The starting design was a 63-residue minibinder that laid two helices against its target, a Roadblock/LAMTOR2 domain-containing protein from Acidithiobacillus.

Target sequence: MFANDFQSHMNTLSVLSADAKVKGLISTDGLMLDADIMDDEDVFSTLLSLLASAAGKVGQINQLGALSQIKISLAQGDINIIPLDNDILGFFIVTSQ

Starting design: SLGLTPEEKYARLQQVIDEGVAEVRPPSARKRAPGASGEERERAKSEMRAIHRKMADAFDPLL

Predicted complex (target, then binder):
Amino acid sequence: MFANDFQSHMNTLSVLSADAKVKGLISTDGLMLDADIMDDEDVFSTLLSLLASAAGKVGQINQLGALSQIKISLAQGDINIIPLDNDILGFFIVTSQ
Amino acid sequence: SLGLTPEEKYARLQQVIDEGVAEVRPPSARKRAPGASGEERERAKSEMRAIHRKMADAFDPLL
């Protein structure tokens, strides 16, 4: 049951991110649920979930509705965060190789 | 908020992040350890959820 639900979400990320090197799912309470292999994955999931929570609050304060996406643009690539369900965030990382 | 300048709030946010990162690594390692039991993994996950909650609670008054 869980694996099938996560696979549908992972497929969504794959459609959104054909060029992504790394993708995965994070719970909104900070845990990595499913992901390609990465270093410090639990630090990563903790920080991204906090960022998504703060971004959602900013949208709420400004009456702009629910968070739809965050793109973090960095020197060597982008990290994209997409709410997929009430308690699940998707992410994908695109490097600028 | 009351009694903190923007610079002090920013420094405190950085401190919360640095402390939380340091706190997450030990239970993360226990979760990933070869041979960890299901109970040991769930305890480690519970610790990380608690750290996440503590960080979120520390963030709110600074934002």

On the binder's first helix, V21 and V24 covered target V43 and its neighbours, while R25, S28 and K31 met the acidic run of target D40, E41 and D42. On the second helix, K45, M48, R49 and H52 lined the target's D29–L31 loop, M55 and F59 rested on target L50, and D60 paired with target K57. All structures and binding effects here were computed, not measured in a laboratory.

## Mutant 1: S28N

Binder S28 sat against target D42 and hydrogen-bonded to it. I'd call S28N a heavy loser for predicted binding. The mutant could not be placed reliably on the target, so its contacts were unknown. Possibly the larger amide did not fit where the small hydroxyl had.

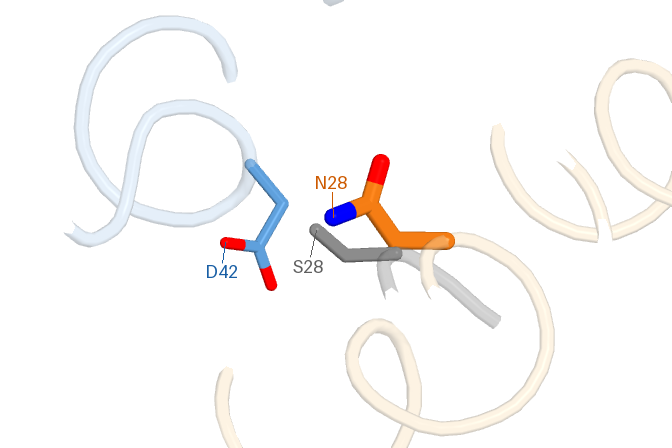
S28N beside target D42, with the old side chain gray, the new one orange and the target's residues blue. These views use one predicted model apiece and draw its polar contacts as dashes; a bond that most other predictions lack is treated as absent in the text.

## Mutant 2: R32H

Binder R32, on the first helix, only grazed target E41. R32H appeared to improve predicted binding and was carried forward. The histidine lay against target E41 and hydrogen-bonded to it, while binder H52 gained contact with target T46 and lost its bond to the target D29 backbone. A more compact side chain may have suited this spot better than an arginine that formed no salt bridge.

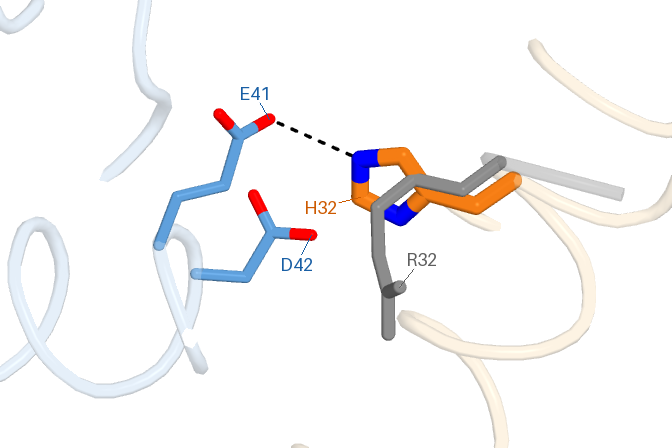
R32H with target E41 and D42.

## Mutant 3: V24N

Binder V24 nestled among target D42, V43 and T46. Once V24N was introduced, the modelled interaction weakened sharply. No trustworthy bound arrangement emerged. The likely cost was burying a polar amide where valine had supplied a snug nonpolar surface.

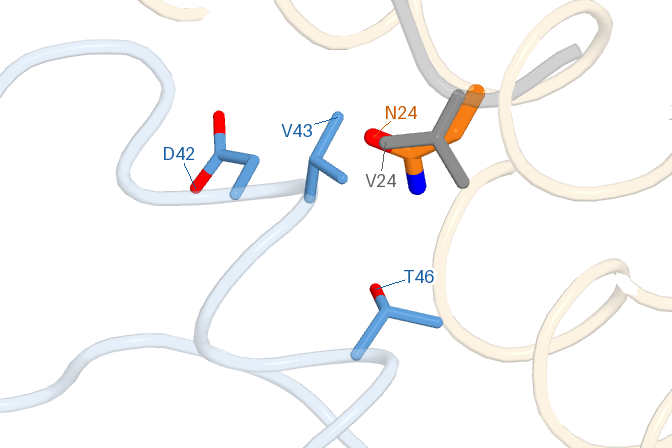
V24N with target D42, V43 and T46.

## Mutant 4: R25L

Binder R25 formed a salt bridge with target D40 and leaned on target V43. I'd call R25L a loser for predicted binding. Leucine kept the nonpolar contact but not the bridge. Binder L63 reached target K57, and binder H52 left target T46. The missing charge pair was the probable cause.

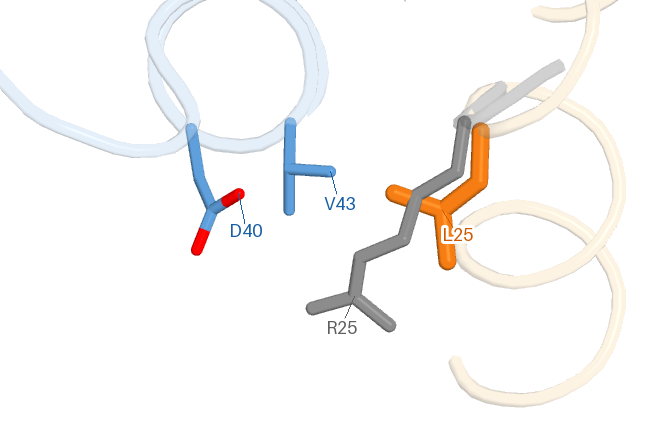
R25L with target D40 and V43.

## Mutant 5: K45R

Binder K45, on the second helix, rested against target L31. K45R appeared to have little effect on computed binding and was not kept. Arginine made the same contact, though binder R49 and F59 slipped off target L31 and L50, respectively. Either side chain's hydrocarbon stem could presumably cover the leucine.

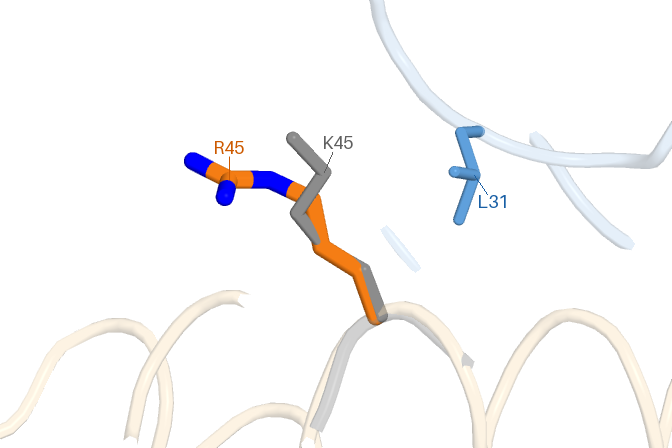
K45R with target L31.

## Mutant 6: H32L

Binder H32 touched target E41 and shared a hydrogen bond with it. Once H32L was introduced, the predicted interaction persisted essentially unaltered, and histidine stayed. Leucine only brushed target E41 and D42. Binder H52 traded target T46 for its earlier bond to the target D29 backbone, and binder F59 left target L50. The tie suggested that the earlier gain owed more to removing arginine than to histidine's hydrogen bond.

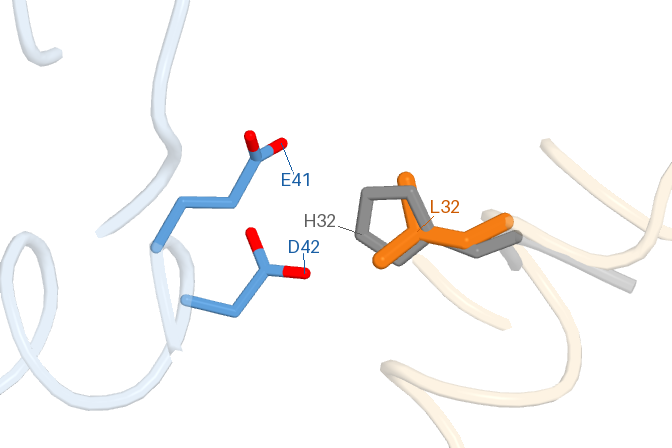
H32L with target E41 and D42.

## Mutant 7: R49Q

Binder R49 lay across target D29 and L31, forming a salt bridge with the aspartate. I'd call R49Q neutral for predicted binding, and it was not adopted. Glutamine touched both residues and replaced the bridge with a hydrogen bond, so a positive charge seemed dispensable here.

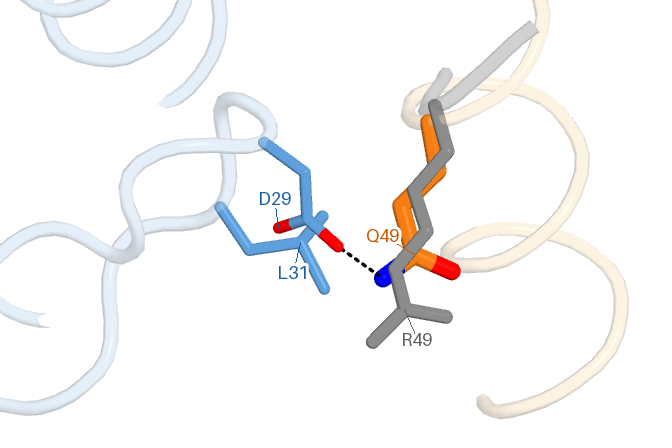
R49Q with target D29 and L31.

## Mutant 8: R25N

In the best design so far, binder R25 still paired with target D40 and contacted target V43. R25N appeared to impair modelled binding. Asparagine lost the salt bridge and scarcely reached the valine. Together with the leucine result, this suggested a need for arginine's length and charge.

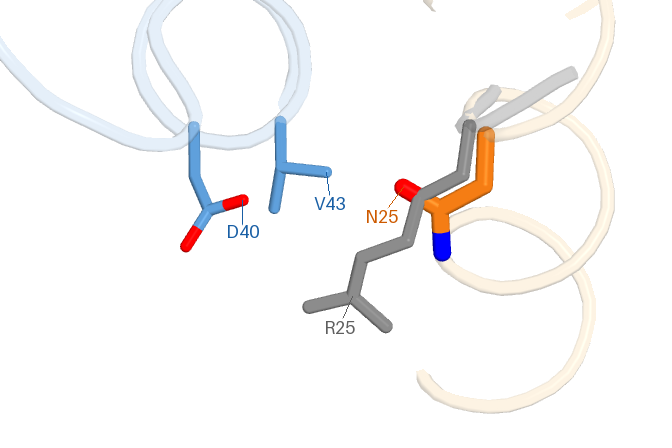
R25N with target D40 and V43.

## Mutant 9: M55I

Binder M55, on the second helix, pressed against target L50. Once M55I was introduced, the predicted interaction weakened. Isoleucine still met that leucine, but binder F59 lost it and binder H52 lost target T46. Branching close to the backbone may have disturbed neighbours that flexible methionine accommodated.

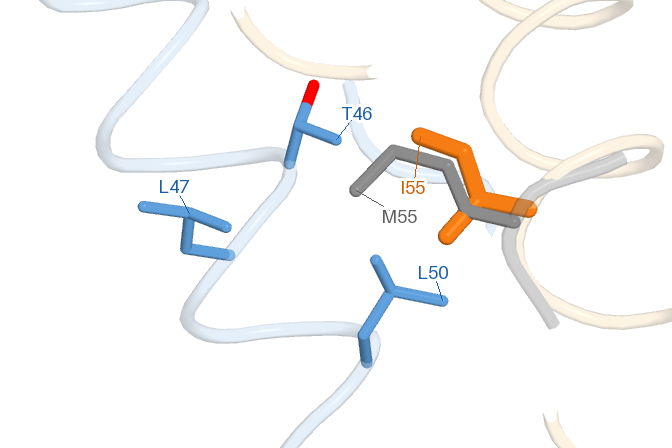
M55I with target T46, L47 and L50.

## Mutant 10: L13A

Binder L13, on the first helix, had no lasting contact with the target. I'd call L13A a winner for predicted binding, and it joined R32H in the best design so far. Alanine also stayed clear of the target, while binder M55 shifted from target L50 to T46 and binder L63 gained target K57. The helices may have settled differently, but the contacts did not establish a cause.

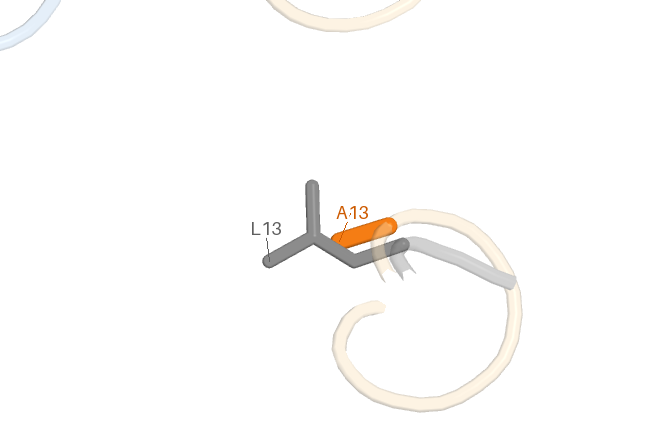
L13A, with no target residue near enough to draw.

## Mutant 11: Y10A

Binder Y10, a turn earlier on that helix, likewise made no persistent target contact. Y10A appeared to leave computed binding unchanged, and tyrosine was retained. Alanine made no steady contact either, consistent with a position outside the interface.

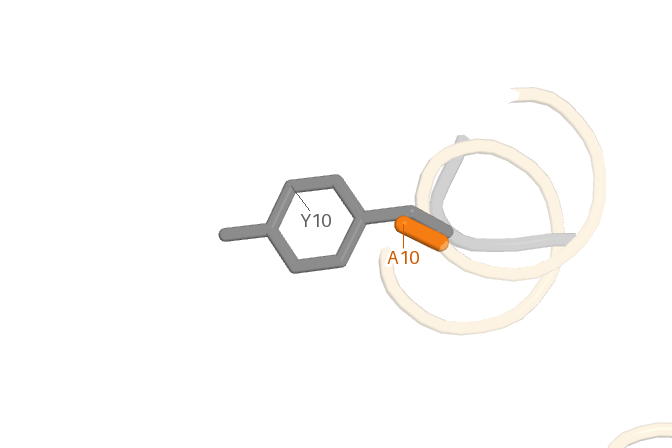
Y10A, with no target residue near enough to draw.

## Mutant 12: H52R

Binder H52 fitted among target D29, G30, T46 and S49, hydrogen-bonding to the serine. Once H52R was introduced, the modelled interaction held about steady, so histidine remained. Arginine bonded to the backbone of target T28 and S49, kept the serine hydrogen bond, and touched target T46, S49 and L50. Binder I17 and M55 gained target L47 and L50, respectively, while binder R25 lost target V43. One large polar residue could apparently stand in for another through different contacts.

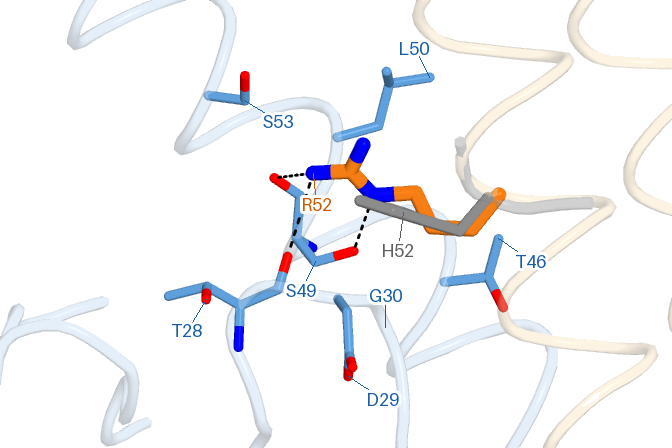
H52R with target T28, D29, G30, T46, S49 and L50.

## Mutant 13: A56V

Binder A56, on the second helix, had only glancing contact with target L50. A56V appeared to improve predicted binding, making L13A+R32H+A56V the best design so far. Valine itself merely skimmed target L50 and S53, but binder M55 regained target L50. The extra bulk may have helped indirectly by supporting that methionine.

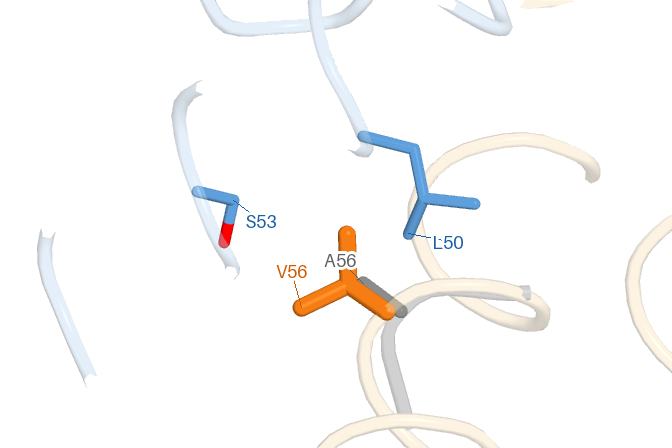
A56V with target L50 and S53.

## Mutant 14: L63G

Binder L63, the last residue of the chain, lay against target A54 and K57. I'd call L63G a severe loser for predicted binding. Glycine held no stable contact, and binder M55 and F59 lost target T46 and A54, respectively. The leucine probably pinned down this end of the interface.

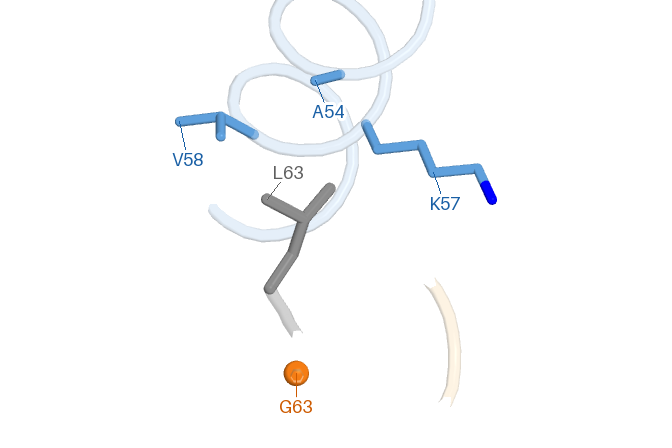
L63G with target A54, K57 and V58.

## Mutant 15: V21A

Binder V21 covered target V43 and L47. V21A appeared to make little difference to modelled binding and was not carried forward. Alanine retained only a faint contact with target V43, suggesting that the valine's packing had contributed little.

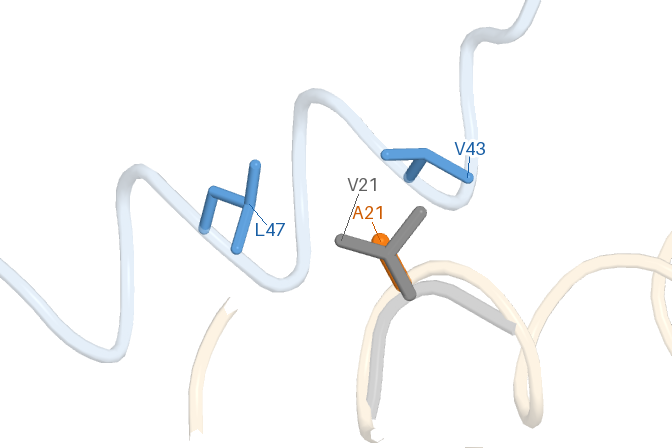
V21A with target V43 and L47.

## Mutant 16: F59I

Binder F59 spanned target L50 and A54. Once F59I was introduced, the predicted interaction remained much the same, and phenylalanine stayed. Isoleucine contacted only target L50. A nonpolar side chain on that leucine seemed sufficient, even without an aromatic ring.

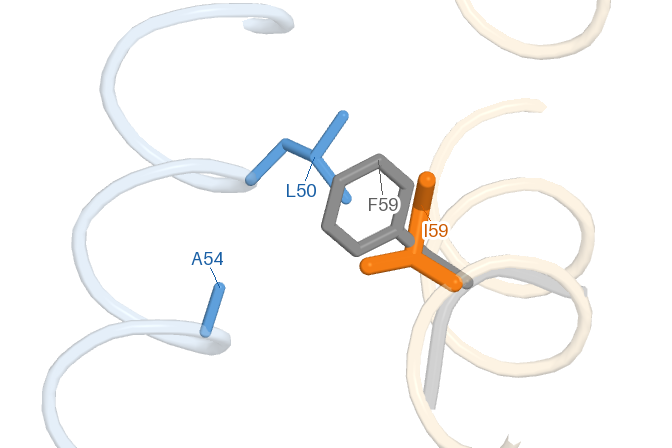
F59I with target L50 and A54.

## Mutant 17: H52G

Binder H52 now touched target D29, G30, T46 and S49, with hydrogen bonds to the serine and the aspartate's backbone. I'd call H52G a loser for predicted binding by a wide margin. Glycine hardly reached target D29, and binder M48 lost target L31. Binder R53 and D60 formed salt bridges with target D29 and K57, and binder V56 met target S53, but these did not compensate. Glycine probably left a central gap and may also have loosened the helix.

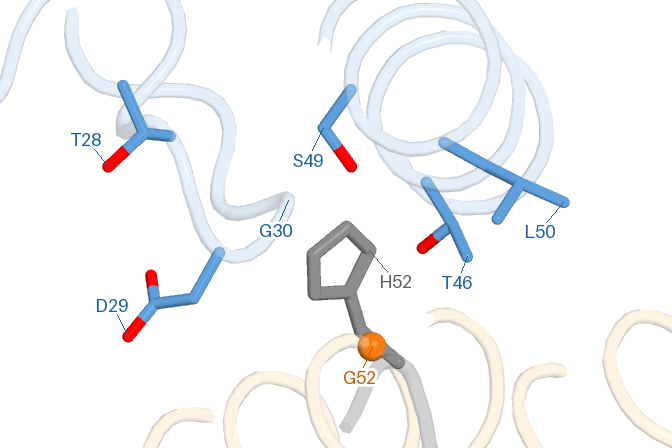
H52G with target T28, D29, G30, T46, S49 and L50.

## Mutant 18: M55T

Binder M55 by now reached both target T46 and L50. M55T appeared to impair computed binding. Threonine kept only target L50, and binder H52 lost its bond to the target D29 backbone. As with isoleucine, a shorter, branched side chain seemed a poor replacement for methionine's flexible reach.

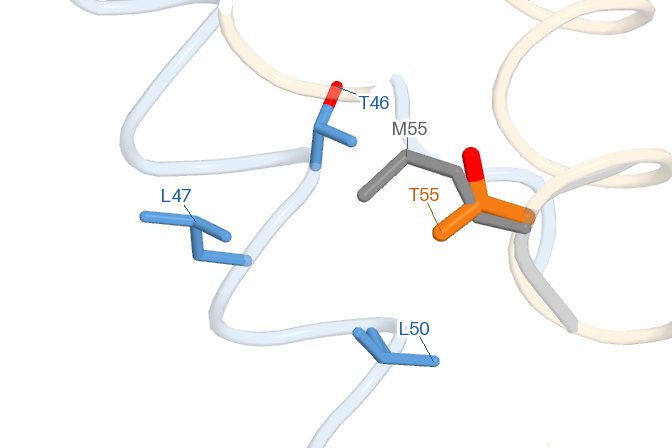
M55T with target T46, L47 and L50.

## The resulting design

The best design overall was L13A+R32H+A56V, which ranked far above the start in predicted binding and had a confidently modelled interface.

Final design: SLGLTPEEKYARAQQVIDEGVAEVRPPSARKHAPGASGEERERAKSEMRAIHRKMVDAFDPLL

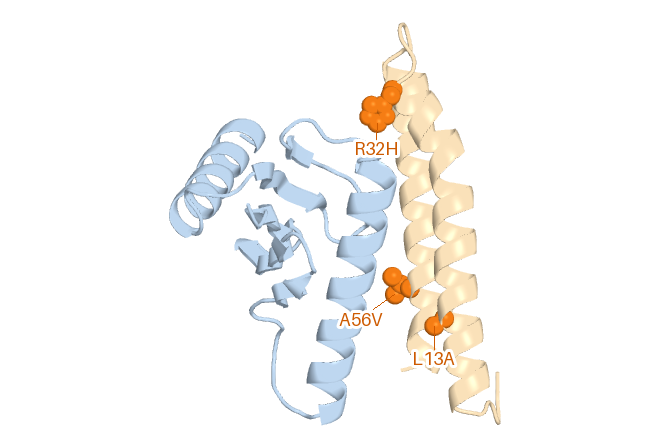
The whole final complex, with the target pale blue, the binder pale orange and the side chains changed by L13A+R32H+A56V as orange spheres.

Along the target's D40–T46 stretch, the predictions favored a binder with nonpolar valine at 24, arginine at 25 to pair with target D40, and a small serine at 28 to bond with target D42. Across the rest of the site, they favored a large hydrogen-bonding residue at binder position 52 (histidine or arginine), flexible methionine at 55 over target T46 and L50, and leucine at 63 against target A54 and K57. These positions appeared to carry the interface.

Around them, the predictions preferred histidine or leucine to arginine at binder position 32, along with alanine at 13 and valine at 56, the last two perhaps acting indirectly. Binder positions 10, 21, 45, 49 and 59 each tolerated the one substitution tried. Binder K31 and M48 also contacted the target but were never varied. The changes to avoid in the binder, on these predictions, were asparagine at 24 or 28, a shorter uncharged residue at 25, branching near the backbone at 55, and glycine at 52 or 63.